Scientist: The target is an HPr family phosphocarrier protein from Haloferacales. Its site is largely helical, with adjoining loops and a strand.

Target sequence: MERVVTVVPEDGLHARPAAKFVETAGEYEARVTVEPVDESRPAVAADSMLAVTGLGIKGGNSVKLVADGDDAEAVLDALEAVLTETVDESQ

Starting nanobody, numbered sequentially along the chain: QVQLVESGGGLVQAGGSLRLSCAASGITVSDFTMAWYRQDPGKQRALVARINRLGRIRYDDSVKGRFTISRDNAKNTVHLQMNSLKPEDTAVYYCNALDIFTGEDYWGQGTQVTVSS

Modelled complex:
């Protein structure tokens, strides 16, 4: 299951937004990878802080998320919420 | 200041076991996402196992069923029990602590694991 998300936080996938992304990915059973849509870097494990921050994703960039597992739709929904702003205040 | 000190690495024959320990100071391991990474010669560090603040655990598929991450809050220590070791498990293993509120993380200096055939 795939989803393309435009990253909203200005820090992108760095610092606190990256930590929230990685932590969220690790809460689900599905295996998730993340890659930049422009194909500048290969896909990496979404639950590795080192791999995710190494992508160099900034605010306004788009990423492709690929999830494989029983809870794939749920994890993609949660990760999209993290990437698009109000994740801590969302239901 | 935060320090992570790994121990328990060494040389072991294939099929054997090792128990890695990560002793933490300057942080409380139960407040961080704790992880073990490995670094193969000529490669970047790769996630092996992680345990989050709530106790949820993830493993790389190559070690699932053979390795167990655990946390000992009383000793402020994280362990990696490595069973059924294979030569391809040969690497330097690093302890990592991630503060999910700041995005800062901390690394140990690593411990060598060498598995002979």
């Amino acid at each position: 299951m795939e989803r393309v998300v435009t990253v909203v936080p200005e820090d992108g996938l760095h610092a606190r937004p990256a930590a929230k992304f990685v932590e969220t990915a690790g809460e689900y059973e599905a295996r998730v990878t993340v890659e930049p849509v422009d194909e500048s870097r290969p896909a990496v494990a979404a639950d590795s802080m080192l791999a995710v921050t190494g992508l160099g994703i900034k605010g306004g960039n788009s990423v492709k998320l690929v999830a494989d597992g029983d809870d794939a739709e749920a994890v993609l929904d949660a990760l999209e919420a993290v990437l698009t702003e109000t994740v801590d205040e969302s239901q | 200041q935060v320090q992570l000190v790994e121990s328990g690495g060494g040389l072991v024959q294939a099929g054997g076991s090792l128990r890695l320990s990560c002793a933490a100071s300057g942080i409380t391991v139960s407040d961080f996402t704790m992880a073990w990474y490995r670094q193969d010669p000529g490669k970047q560090r790769a996630l092996v196992a992680r345990i989050n603040r709530l106790g949820r655990i993830r493993y790389d598929d190559s070690v699932k069923g053979r390795f167990t991450i655990s946390r000992d809050n009383a000793k402020n220590t994280v362990h990696l029990q490595m069973n059924s070791l294979k030569p391809e498990d040969t690497a330097v293993y690093y302890c990592n602590a991630l503060d999910i509120f700041t995005g800062e993380d901390y690394w140990g200096q690593g411990t060598q694991v060498t598995v002979s055939s």

Colleague: Every structure and binding effect here is computed, not measured. Each round mutates the template, the best binder so far.

Scientist: Quick check on R56Y+L98F: gain, loss, or wash?

Colleague: A large predicted loss. In the template, CDR2's R56 hydrogen-bonds to the backbone of target E27, and CDR3's L98 rests against target M49. The variant has no reliable placement, and neither mutation can be blamed alone.

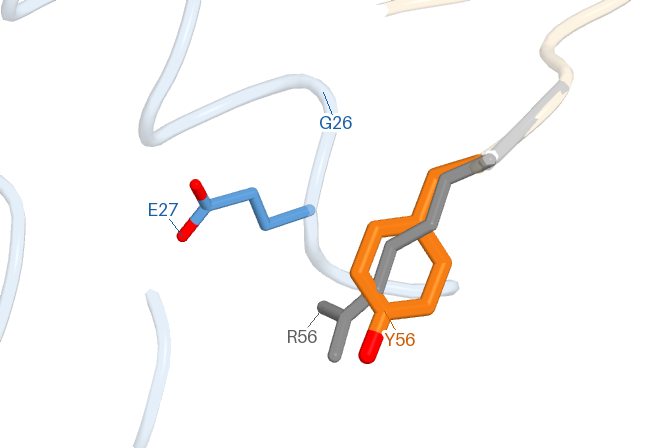
R56Y overlaid on the template's pose near target G26 and E27, with the old side chain gray, the new orange and target residues blue. Throughout, dashed lines are the polar contacts of just the one model drawn; the text goes by what most predictions agree on, which may be fewer bonds.

Scientist: Does N52K+R53N+R58G+G103R make a better or worse binder?

Colleague: A much worse one, as modelled. It replaces N52, which hydrogen-bonds to target E23, and R58, which bonds to the target's backbone and forms a salt bridge with its D47. The new contacts are uncertain.

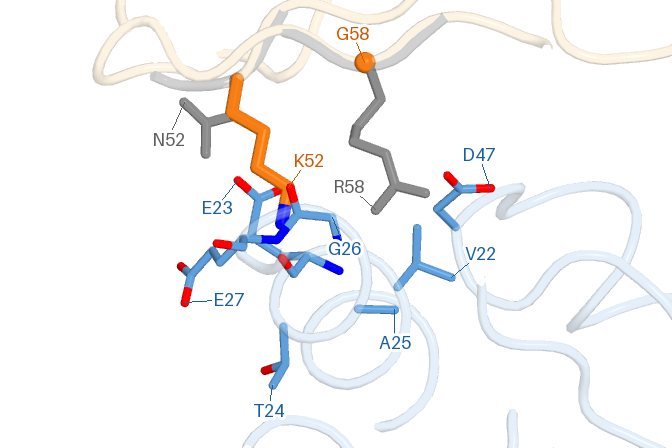
R58G and N52K on the template's pose, with target V22 through E27 and D47.

Scientist: What's the likely effect of R53K+R56L+R58K+G103N?

Colleague: A steep predicted loss, with no dependable pose. Leucine cannot make binder R56's side-chain hydrogen bond, and lysine offers fewer donors than R58, though any of the four mutations could contribute.

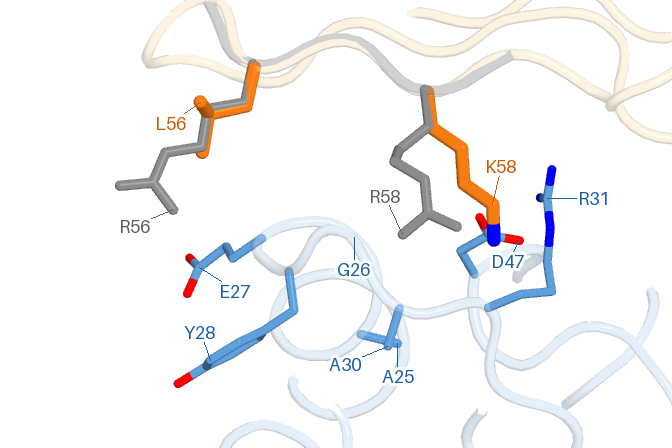
R58K and R56L on the template's pose, near target G26, E27, Y28 and D47.

Scientist: Does D105M improve complementarity at the interface?

Colleague: Yes, predicted binding improves greatly. In CDR3, D105 only grazes target M49, whereas methionine packs against both M49 and L50. A flexible, nonpolar side chain probably suits that hydrophobic patch better than a charge. Binder F101 loses its backbone hydrogen bond to target R16, but this variant becomes the template.

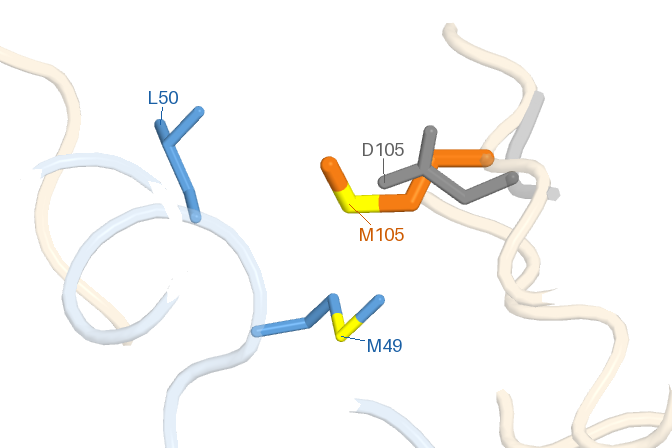
D105M beside target M49 and L50.

Scientist: Is it fair to say T33R+R56Y+R58K+F101L outperforms the template?

Colleague: No, it is predicted to fall far short. Binder T33 hydrogen-bonds to target E23, and R56 and R58 pair with target E29 and D47. Disturbing these polar contacts may matter, but no trustworthy pose shows what replaces them.

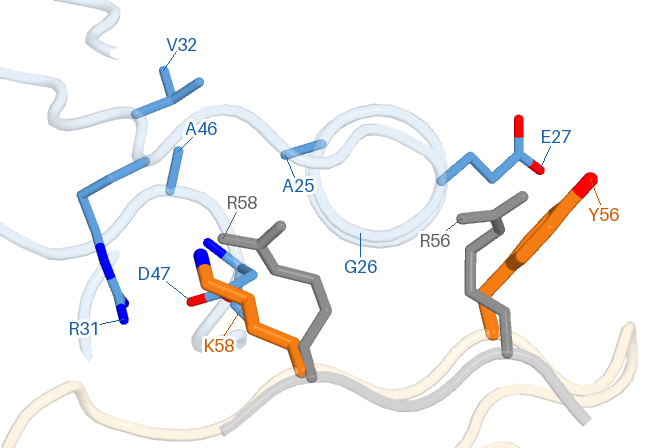
R58K and R56Y on the template's pose, near target G26, E27, R31 and D47.

Scientist: How does binding shift, if at all, with R50S+I100F?

Colleague: Sharply downward, in the prediction. Phenylalanine extends binder position 100's packing from target E23 to A19 and K20. Serine, however, gives up R50's salt bridge to target E23 and its contacts with D47, and binder Y37 loses its hydrogen bond to target S48. The extra packing apparently cannot compensate.

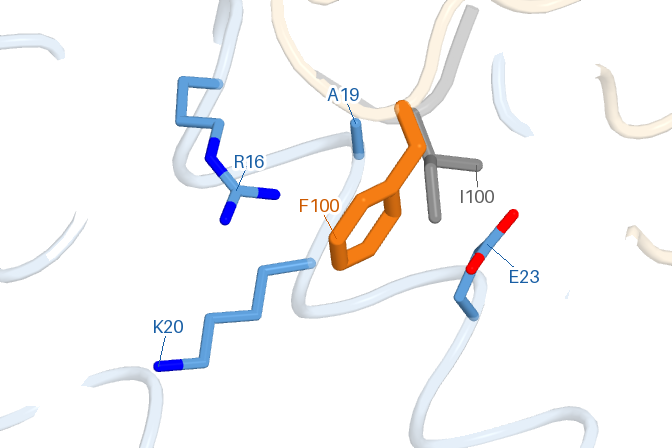
I100F with target R16, A19, K20 and E23.

Scientist: R56N+Y59D+L98Q+T102Y: gain, loss, or wash?

Colleague: A heavy predicted loss, without a clear binding mode. Asparagine cannot keep binder R56's salt bridge to target E29, and glutamine puts a polar group where L98 meets target M49. Either might hurt.

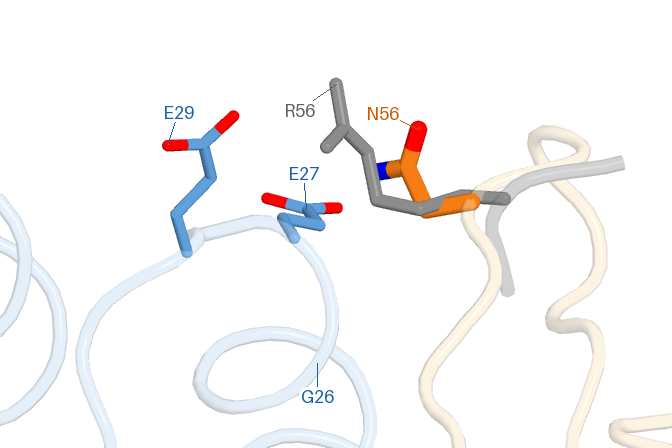
R56N near target G26, E27 and E29.

Scientist: Is the binder better or worse with R50K+N52H?

Colleague: Far worse, by prediction. Histidine hydrogen-bonds to target E23 and packs against it and G26, where N52 makes little contact. Lysine keeps the bond to target D47's backbone but loses the E23 salt bridge. Neighboring contacts also rearrange, so the cause is unclear.

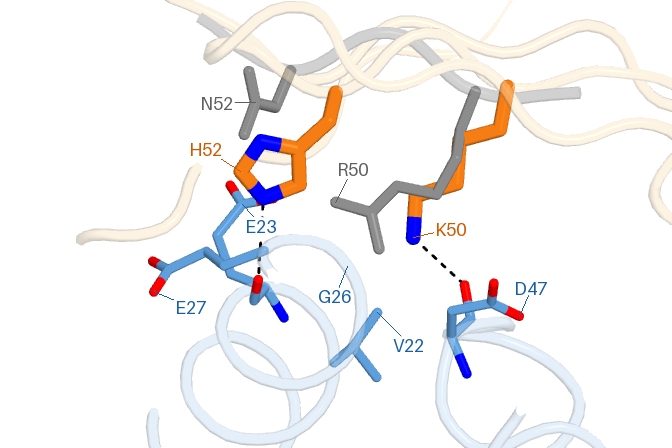
R50K and N52H with target V22, E23, G26, E27 and D47.

Scientist: What should I expect from L54K+T102V?

Colleague: A predicted gain. CDR2's L54 has no stable contact, while lysine forms a salt bridge with target E27. Binder position 102 only brushes target A15 and R16 either way. The charge pair is the likelier explanation, though it isn't isolated. Both mutations join the template.

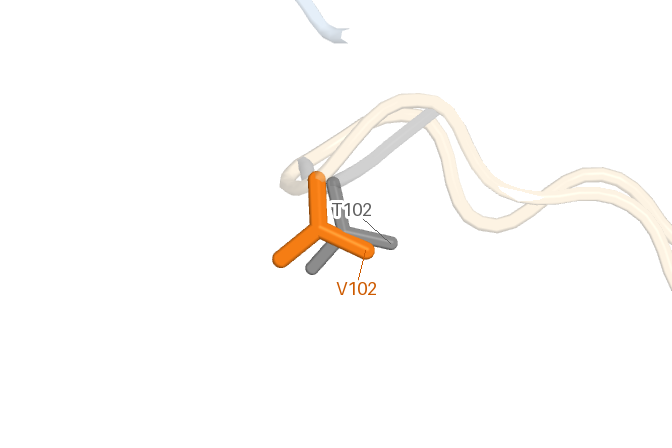
T102V, with no target residue close enough to draw.

Scientist: Does T33I+N52I+R58G+I100V improve the fit?

Colleague: Yes, modelled binding improves, and all four carry forward. Binder I33 keeps the packing against target E23 without threonine's hydrogen bond. I52 settles against target G26 and E27, and V100 reaches target A19 as well as E23. Glycine surrenders R58's contacts, but binder R50 switches its salt bridge from target E23 to D47, while binder R53 takes over E23. Added packing and reshuffled charge pairs may share the credit.

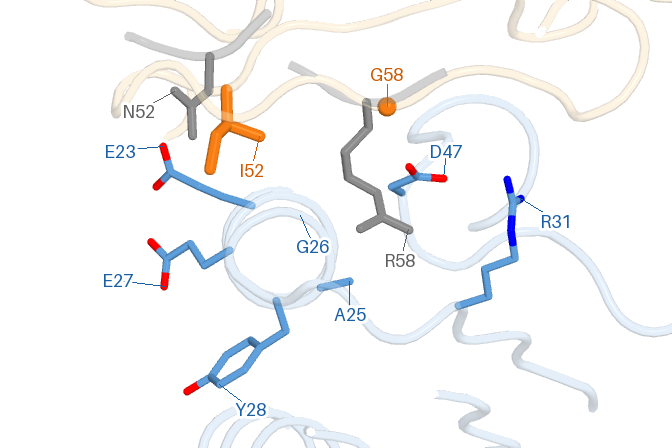
R58G and N52I near target E23, G26, E27, Y28 and D47.

Scientist: Does I33L+R56P+L98W+F101I outperform this template?

Colleague: No, its computed binding is far weaker, and its placement is unresolved. Proline removes R56's hydrogen bond to target E27, and tryptophan may be too bulky where L98 meets target A19 and M49.

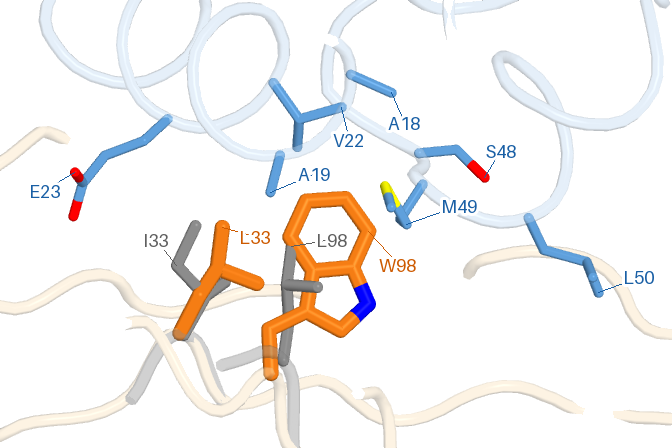
L98W and I33L on the template's pose, near target A19, V22, E23 and M49.

Scientist: Which way, if any, does Y59A+L98W+G103D+M105H move binding?

Colleague: Far downward, as predicted, with no convincing pose. Binder L98 and M105 both cover target M49, so added bulk and polarity could spoil that patch, although the other mutations may also contribute.

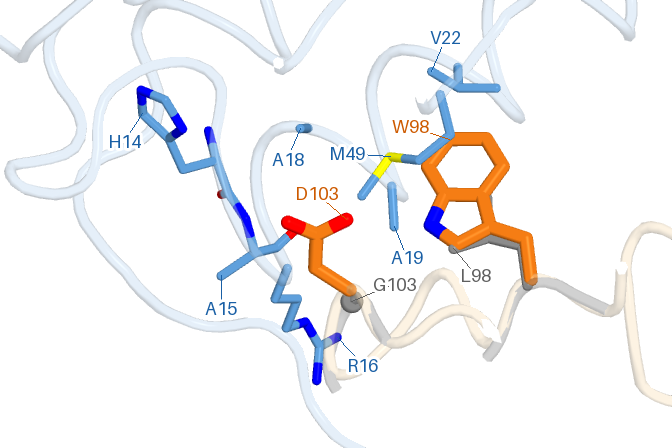
L98W and G103D on the template's pose, near target A15, R16, A19 and M49.

Scientist: G103N alone: gain, loss, or wash?

Colleague: A large predicted loss. CDR3's G103 merely skims target A15, R16, A19 and M49, yet asparagine leaves no reliable pose. There may be no room for a side chain, or the loop may need glycine's backbone freedom. That also fits the earlier losses involving arginine, asparagine or aspartate here.

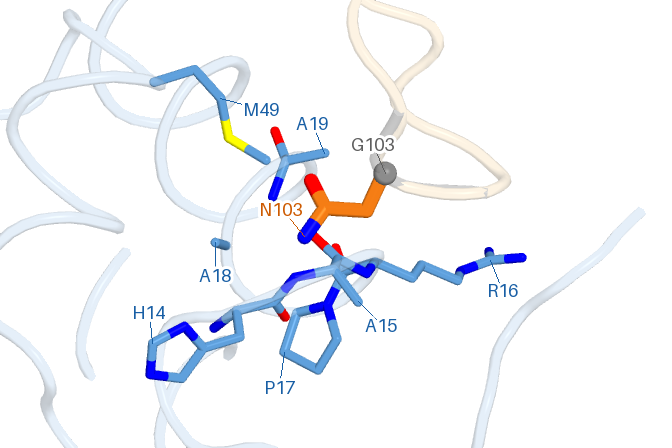
G103N on the template's pose, near target A15, R16, A19 and M49.

Scientist: Does R53V give a better or worse binder?

Colleague: Neither; predicted binding stays comparable, and the template keeps R53. The salt bridge to target E23 dwindles to a faint touch, while binder Y59 gains a backbone hydrogen bond to target R31. That salt bridge seems dispensable.

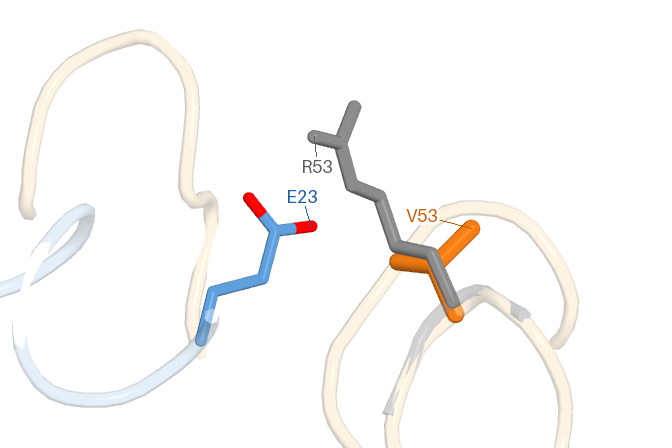
R53V beside target E23.

Scientist: What's the likely effect of R50K alone?

Colleague: A predicted loss. Lysine retains the packing and salt bridge with target D47, so local contacts don't explain it. Elsewhere, binder R56 loses its bond to target E27's backbone, while binder Y59 gains one to target R31. Arginine's broader tip may position CDR2 better.

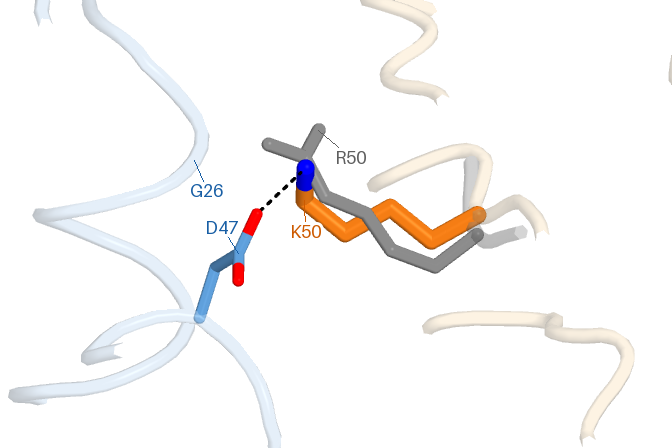
R50K with target G26 and D47.

Scientist: Does R53E improve complementarity?

Colleague: No, predicted binding worsens greatly, and no credible pose emerges. An acid replaces the arginine paired with target E23. Since valine is tolerated here, repulsion from target E23 and E27 is a likelier cause than the missing salt bridge.

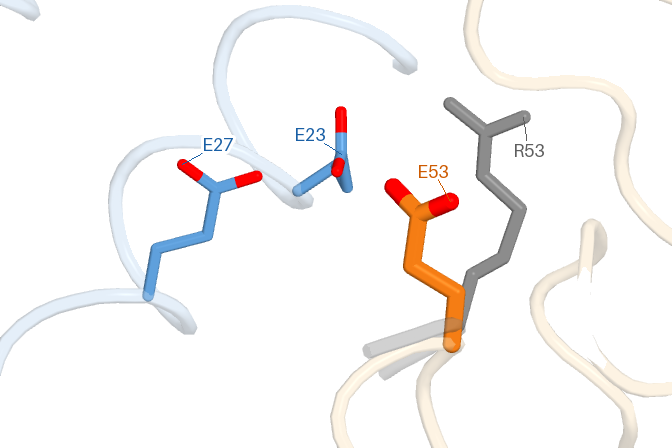
R53E on the template's pose, with target E23 and E27.

Scientist: Which design is best overall?

Colleague: The one combining D105M, L54K+T102V and T33I+N52I+R58G+I100V. It is predicted to bind far better than the start, with a confidently modelled interface.

Its sequence: QVQLVESGGGLVQAGGSLRLSCAASGITVSDFIMAWYRQDPGKQRALVARIIRKGRIGYDDSVKGRFTISRDNAKNTVHLQMNSLKPEDTAVYYCNALDVFVGEMYWGQGTQVTVSS

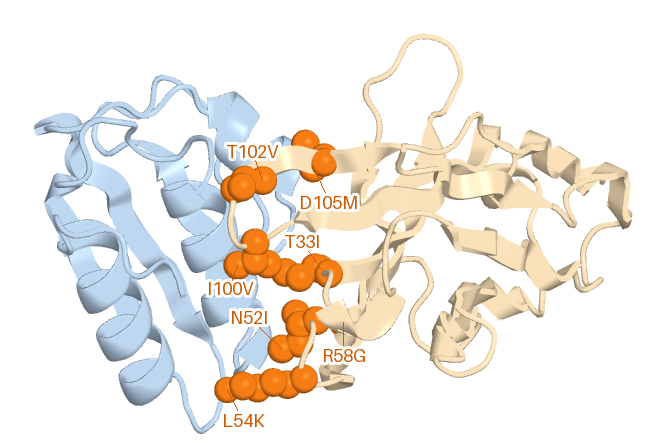
The final complex, target pale blue and binder pale orange, with side chains changed from the start as orange spheres.

Scientist: So what does this target want from a binder?

Colleague: The predictions favor nonpolar cover for target M49 and L50, supplied by binder L98, M105, W107 and Y37, which also hydrogen-bonds to target S48. M105 has the clearest individual support. Along the target's A19 to E27 stretch, they favor the aliphatic binder residues I33, I52 and V100, at least together with G58.

They also favor complementary charges: binder R50 against target D47, K54 against target E27, and D61 against target R31, with R56 bonding to the target's backbone. In the binder, they favor keeping glycine at 103 and avoiding an acid at 53 or lysine at 50. Replacing L98 or R56 looks risky too, though that evidence comes only from combined mutations.